Engineer: The target is the bacterial RNA polymerase subunit sigma-24: MSLDAGAIERLYRSHGHIVLRRARALLGSEEDAQEALQEVFASLLRAPHSLRNATSVVGWLYQSTTHFCLNQLRNRRTGARLLQSSVAPAPAPAHVAGRGGEVLAELRRVLSRLPADVAAATVYHHLDGMTHAEVAGLLGCSRRKVGYLLERAQRSLALLEQSA

The starting minibinder is: MFRFEVSPGNGERVLEEIYDMVKDYRERIRAKRRKVAETGDDDDKAELARLLRIYLDLLVEYARVYEIVNA

In silico complex, binder last:
């Protein structure tokens, strides 16, 4: 049941919009969303068996996109700290595109500061509607660990607020 | 923990409701952080952690509804 390149190309055309929609929400720019699209489907080309154990193609695409996006957010936070330690440019006035842009930007900031497994569990459980058991299977950990990760998000956030 | 019902006619209103809750919890968190800084009380710390969890849930739910509305 492995996908060939033609099947993956058809999947890209029929389901690429799912990846773009999620990536736009999590990353905040069209350029970054297009990169996520390319990388999610490139990873399928490299490992076509990845869908074998998936409950659904759509579910797998959301999970893979979420994983990539959260890694990107963490990389941006690390890169942003490096830029701050060099000569930081004068901040341009932030243009918030609207209430939606403000809330999504806040979500991206919060997720980028959480531990990777905590952020992933939070998004999979709440955004993708996955049960603790489903998240555990995806993350390769126990269901009890998923409960711990979801609780740890609040502790992690409290620590971030202390380090103003 | 939060799940807002979204239908073809109400999506923008749902986003506005979640946005108002985000603003409300942001203010409550700010106030509780000051209380924790002043008291160091374990009950205040626990309440701060609870407010922060709810805040994160609201942010994620906003993203979910936003994705539906802008599909």
């Amino acid at each position: 049941m492995s996908l060939d390149a033609g099947a993956i190309e058809r999947l890209y055309r029929s389901h690429g919009h799912i990846v773009l929609r999620r990536a736009r929400a999590l990353l905040g720019s069209e350029e970054d969303a297009q990169e996520a699209l390319q990388e999610v489907f490139a990873s399928l080309l490299r490992a076509p068996h990845s869908l074998r154990n998936a409950t659904s193609v759509v579910g797998w695409l959301y999970q893979s996109t979420t994983h990539f996006c959260l890694n990107q957010l963490r990389n941006r936070r690390t890169g942003a700290r490096l830029l701050q330690s060099s000569v930081a440019p004068a901040p341009a006035p932030a243009h918030v595109a609207g209430r939606g842009g403000e809330v999504l930007a806040e979500l991206r900031r919060v997720l980028s500061r959480l531990p990777a497994d905590v952020a992933a569990a939070t998004v999979y459980h709440h955004l993708d509607g996955m049960t603790h058991a489903e998240v555990a299977g995806l993350l390769g950990c126990s269901r009890r660990k998923v409960g711990y990760l979801l609780e740890r998000a609040q502790r992690s956030l409290a620590l971030l607020e202390q380090s103003a | 923990m939060f799940r807002f019902e979204v239908s073809p006619g109400n999506g923008e209103r749902v986003l506005e409701e979640i946005y108002d809750m985000v603003k409300d919890y942001r203010e409550r968190i700010r106030a509780k952080r000051r209380k924790v800084a002043e008291t160091g009380d374990d009950d205040d710390k626990a309440e701060l952690a609870r407010l922060l969890r709810i805040y994160l849930d609201l942010l994620v739910e906003y993203a979910r509804v936003y994705e539906i509305v802008n599909a």

Analyst: All structures and binding outcomes here are computed predictions, untested by experiment.

Engineer: With the starting design as the template, is the R64V mutant going to bind the target worse?

Analyst: Yes, far worse, by prediction. Arg64, on the binder's second helix, rests against the target's Leu127. With valine there, the binder cannot be placed reliably, so the contacts offer no explanation.

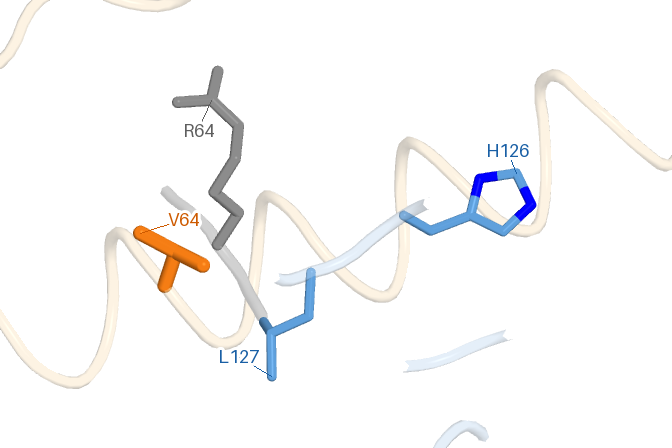
R64V beside target His126 and Leu127, with the old side chain gray, the new one orange and target residues blue. Only one of the repeated predictions is pictured each time, with dashes for its possible hydrogen bonds; the text follows the consensus of the predictions, so the two can differ.

Engineer: If the Y62L mutant were built, would it bind better than the template?

Analyst: Probably not; it is predicted to fall far short. The binder's Tyr62, also on the second helix, lies against target Gly100, Val103 and Leu104 and hydrogen-bonds to the Gly100 backbone. Leucine has neither ring nor hydroxyl, which may be why no dependable complex emerges.

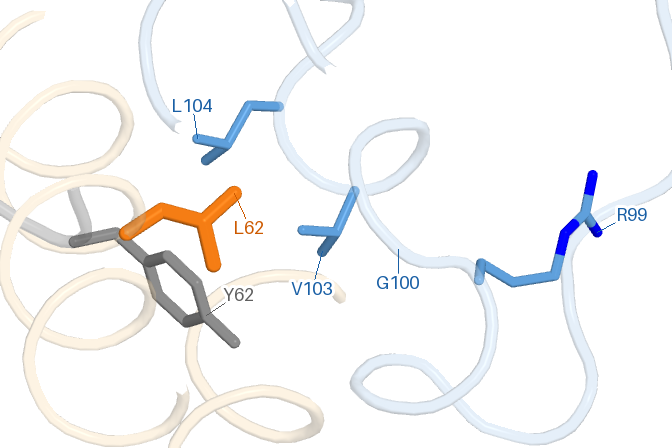
Y62L with target Gly100, Val103 and Leu104.

Engineer: Is L59Q a weaker or stronger partner for the target?

Analyst: Much weaker, as modeled. Leu59, midway along the binder's second helix, meets target Glu106 and Leu107. Glutamine keeps Leu107 but trades Glu106 for Val103, and the salt bridge from binder Arg33 to target Glu161 disappears. A polar amide probably suits this greasy spot poorly.

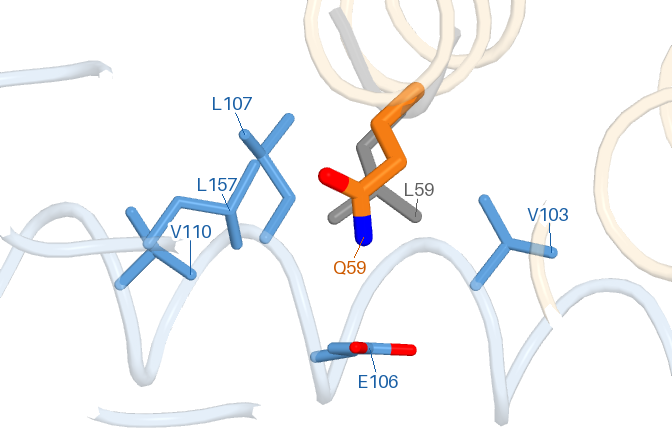
L59Q with target Val103, Glu106 and Leu107.

Engineer: Is L59V going to bind worse?

Analyst: Yes, predicted binding is far worse. Valine is nonpolar, yet it makes the same shift from target Glu106 to Val103. Together, these swaps suggest that leucine's shape and reach matter as well as its hydrophobicity.

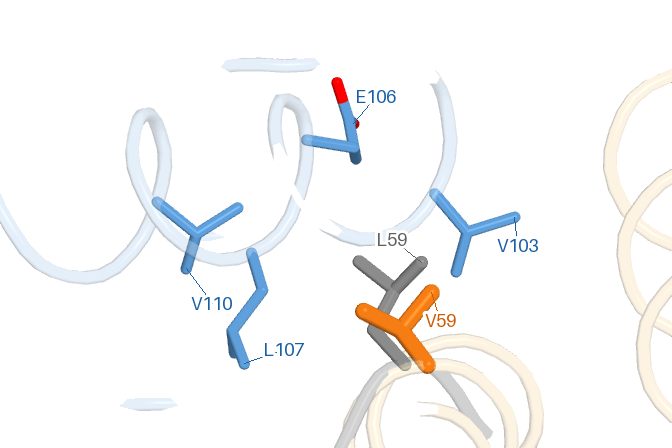
L59V with target Val103, Glu106 and Leu107.

Engineer: Would a mutant combining M1Q, Y19I and K23F beat the template?

Analyst: Most likely, yes; it is predicted to bind better and becomes the template. On the binder's first helix, Ile19 contacts target Arg99 and Gly100, giving up tyrosine's Val103 contact and hydrogen bond to Glu102. Binder Phe23 settles against Arg99 and Glu102, where lysine had no lasting contact, while the binder's first residue only grazes target His126 either way.

Elsewhere, binder Asp20 gains a salt bridge to target Arg99, binder Val22 reaches target Val103, and binder Tyr62 loses its hydrogen bond. Better coverage around Arg99 may explain the gain, but no single swap can take the credit.

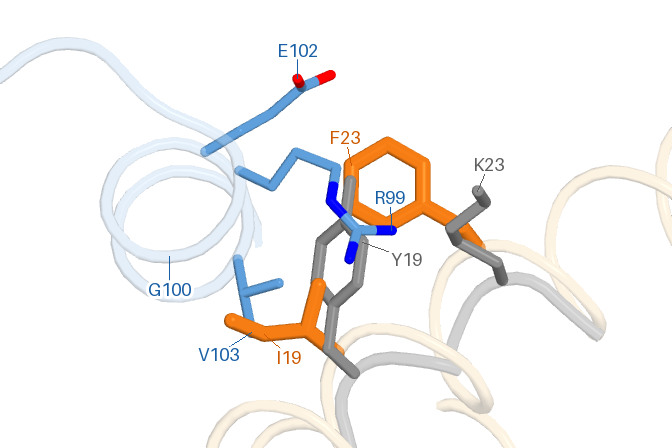
Y19I and K23F with target Arg99, Gly100, Glu102 and Val103.

Engineer: Does Y62E make a weaker or stronger partner?

Analyst: Far weaker, the prediction says. Glutamate still touches target Val103 and Leu104 but loses Gly100. Putting a charge where a broad ring covers nonpolar side chains is probably costly.

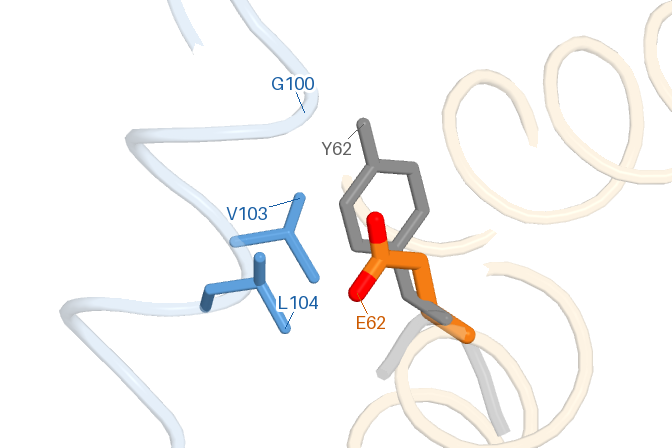
Y62E with target Gly100, Val103 and Leu104.

Engineer: Will I19D, L56I and A63N together make binding worse?

Analyst: Yes, far worse, as computed. In the template, binder Ile19 meets target Arg99 and Gly100. On the binder's second helix, Leu56 meets target Ala153 and Leu157, and Ala63 skims target Leu104, Leu107 and Leu127. The mutant has no trustworthy bound arrangement. Added polarity or altered branching could be responsible, but the swaps cannot be separated.

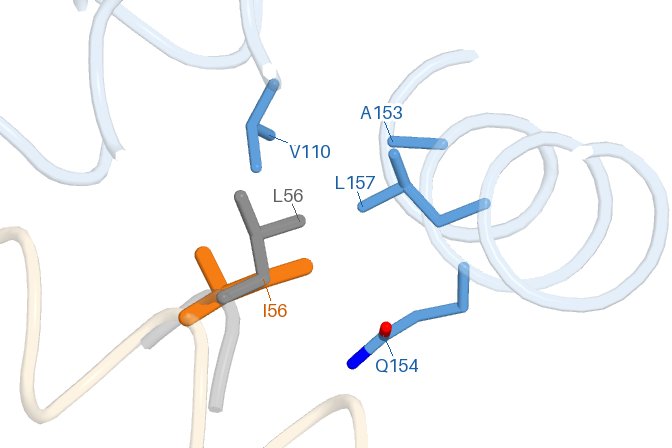
L56I with target Val110, Ala153, Gln154 and Leu157.

Engineer: Assuming D57L were built, would it outdo the template?

Analyst: Most likely, yes; predicted binding improves, and the swap joins the template. Asp57, on the binder's second helix, only brushes target His126 and Gln154, whereas leucine sits against His126. A nonpolar surface against that ring seems more useful than a scarcely engaged charge.

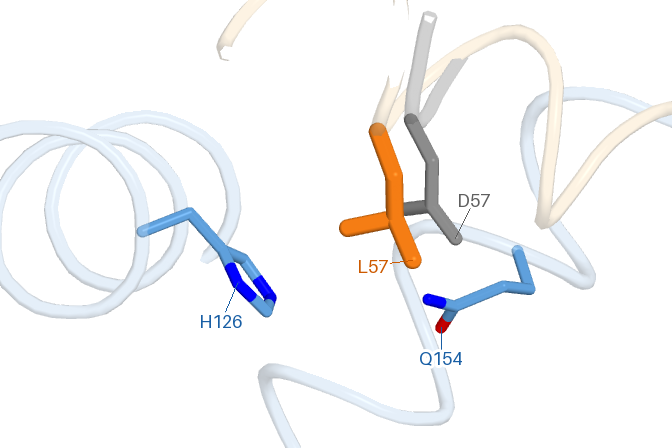
D57L with target His126 and Gln154.

Engineer: Is the I19F mutant a weaker or stronger partner?

Analyst: Weaker, it appears from the model. Phenylalanine keeps target Arg99 and exchanges Gly100 for Val103, but binder Phe23 loses its hold on target Arg99 and Glu102, and binder Arg64 leaves target Leu127. The new ring may crowd its neighbor one helical turn away.

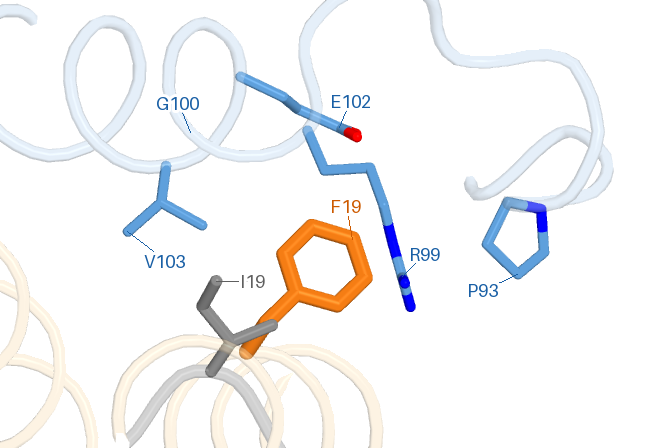
I19F with target Arg99, Gly100, Glu102 and Val103.

Engineer: Is a mutant with F23W, E67K and N70G going to bind worse?

Analyst: Yes, it is expected to. Binder Trp23 keeps phenylalanine's partners. Near the end of the binder's second helix, Glu67 lies against target Arg21 and Arg22, forming a salt bridge with the latter. Lysine pairs with target Asp128 instead, but brings a positive charge close to Arg22. Binder Gly70 loses asparagine's faint touch on Arg21. Repulsion is a plausible cause, though the other swaps may contribute.

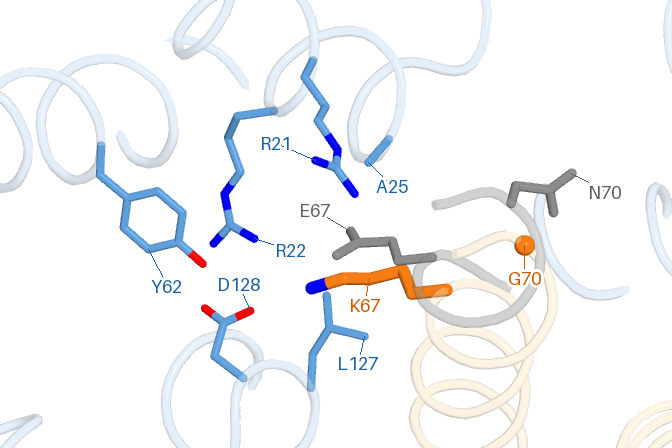
E67K and N70G with target Arg21, Arg22 and Asp128.

Engineer: Would R53K, once built, beat the template?

Analyst: Probably not; their predicted binding is about even, so the template stays. Arg53, on the binder's second helix, leans on target Gln154, and lysine, also long and positive, does likewise. Binder Arg26 loses its salt bridge to target Glu102 at no evident cost.

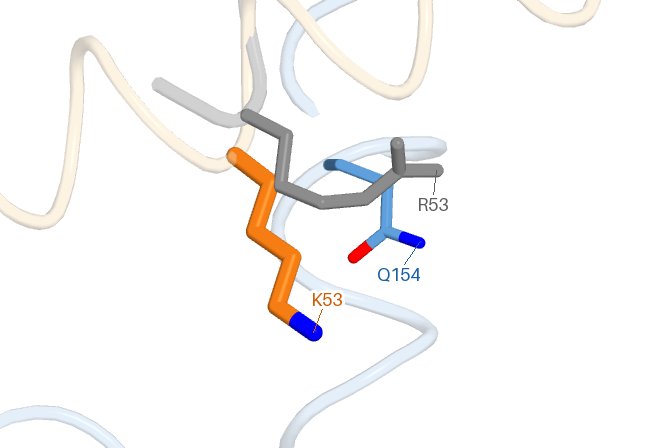
R53K with target Gln154.

Engineer: Is R53H weaker or stronger, then?

Analyst: Apparently neither, by prediction, and arginine stays. Histidine also keeps the contact with target Gln154, which suggests that this position tolerates different shapes.

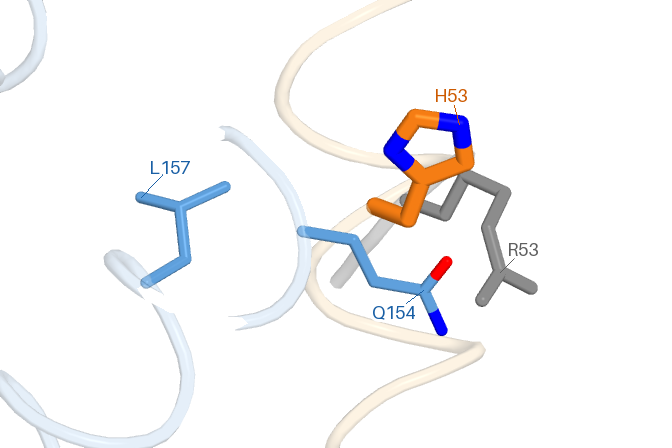
R53H with target Gln154 and Leu157.

Engineer: Is L56E going to bind the target worse?

Analyst: Yes, much worse in the model. In this template, binder Leu56 touches target Thr122 and Leu157. Glutamate trades Thr122 for Ala153 and hydrogen-bonds to the target's Gln154 backbone, while binder Leu57 and Val60 lose target His126 and Leu127, respectively. The new bond probably cannot repay the cost of burying a charge.

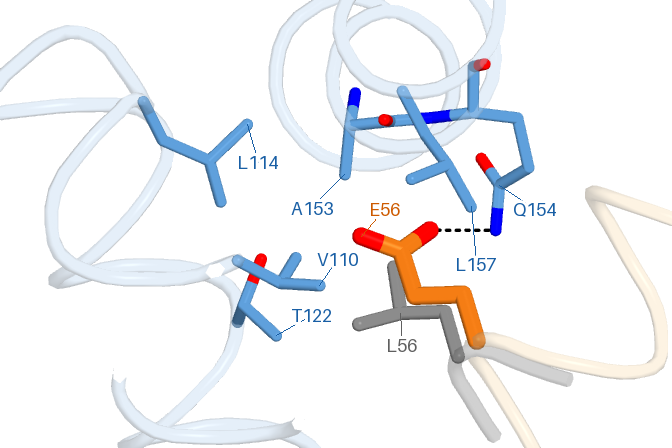
L56E with target Thr122, Ala153, Gln154 and Leu157.

Engineer: If Y62E were built on the template that now carries D57L, would it come out ahead?

Analyst: Probably not; predicted binding again falls far short. Glutamate keeps target Val103 and Leu104 and loses Gly100, as before, so the apparent preference for tyrosine holds in both backgrounds.

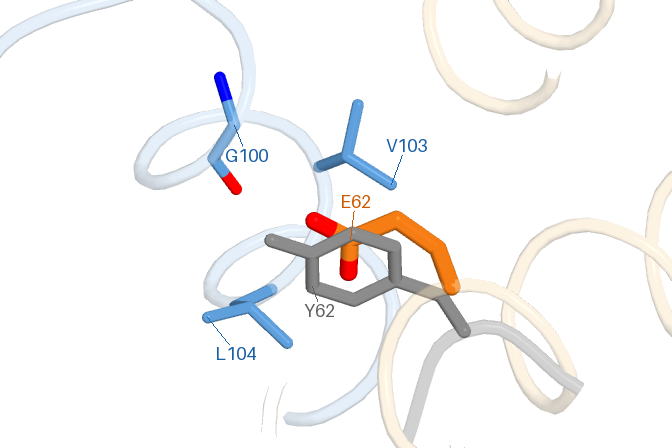
Y62E beside target Gly100, Val103 and Leu104.

Engineer: Is V60L a weaker or stronger partner?

Analyst: Stronger, according to the prediction, and it becomes the template. Val60, on the binder's second helix, contacts target His126 and Leu127. Leucine keeps both and extends to target Leu107 and Thr122, probably filling space that valine leaves open. Binder Arg33 also regains its salt bridge to target Glu161, while binder Leu56 and Arg64 draw back from Thr122 and Leu127, respectively.

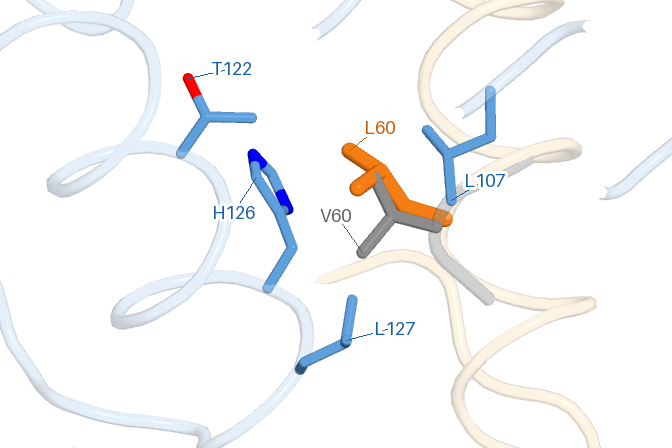
V60L with target Leu107, Thr122, His126 and Leu127.

Engineer: Is R64N going to bind worse?

Analyst: Yes, far worse, as predicted. Binder Arg64 now only grazes target His126 and Leu127, and asparagine still grazes Leu127. Binder Leu56 loses target Ala153, but such small changes do not explain so large a drop.

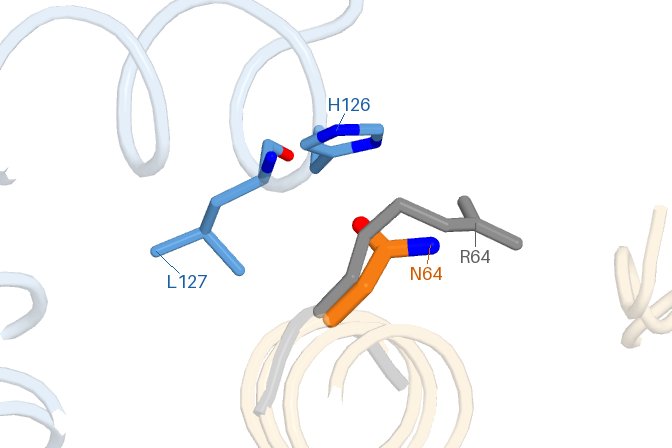
R64N with target His126 and Leu127.

Engineer: Which design is best overall?

Analyst: The one carrying M1Q, Y19I, K23F, D57L and V60L, which is predicted to bind far better than the start and has a confidently modeled interface: QFRFEVSPGNGERVLEEIIDMVFDYRERIRAKRRKVAETGDDDDKAELARLLRIYLLLLLEYARVYEIVNA

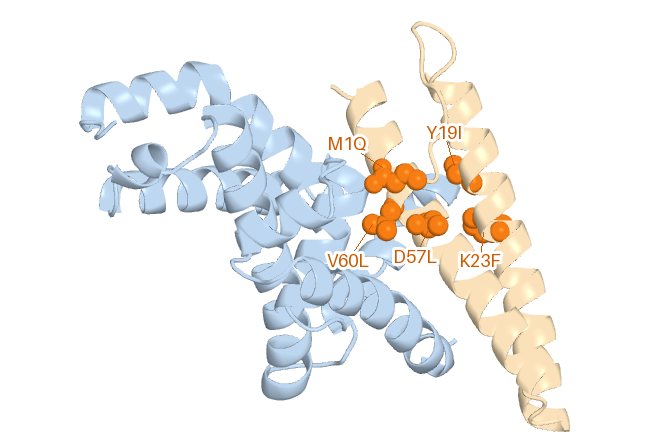
The final complex, with the target pale blue, the binder pale orange and side chains that differ from the start as orange spheres.

Engineer: What does this target want from a binder?

Analyst: The predictions favor a nonpolar face on the binder's second helix. Leucines at 56, 57, 59 and 60 cover target Glu106, Leu107, Thr122, His126, Leu127 and Ala153, and tyrosine at 62 spans target Gly100, Val103 and Leu104. On the first helix, they favor binder Ile19 together with Phe23 around target Arg99.

Complementary charges surround this core: binder Glu16 and Asp20 pair with target Arg99, binder Glu67 with target Arg22, and binder Arg26 and Arg33 with target Glu102 and Glu161. Binder position 64 favors arginine for unclear reasons, while 53 accepts arginine, lysine or histidine.

In the binder, the predictions argue against glutamate at 56 or 62, leucine at 62, glutamine or valine at 59, valine or asparagine at 64, and phenylalanine at 19 beside Phe23. Less certainly, they also discourage a positive charge facing target Arg22.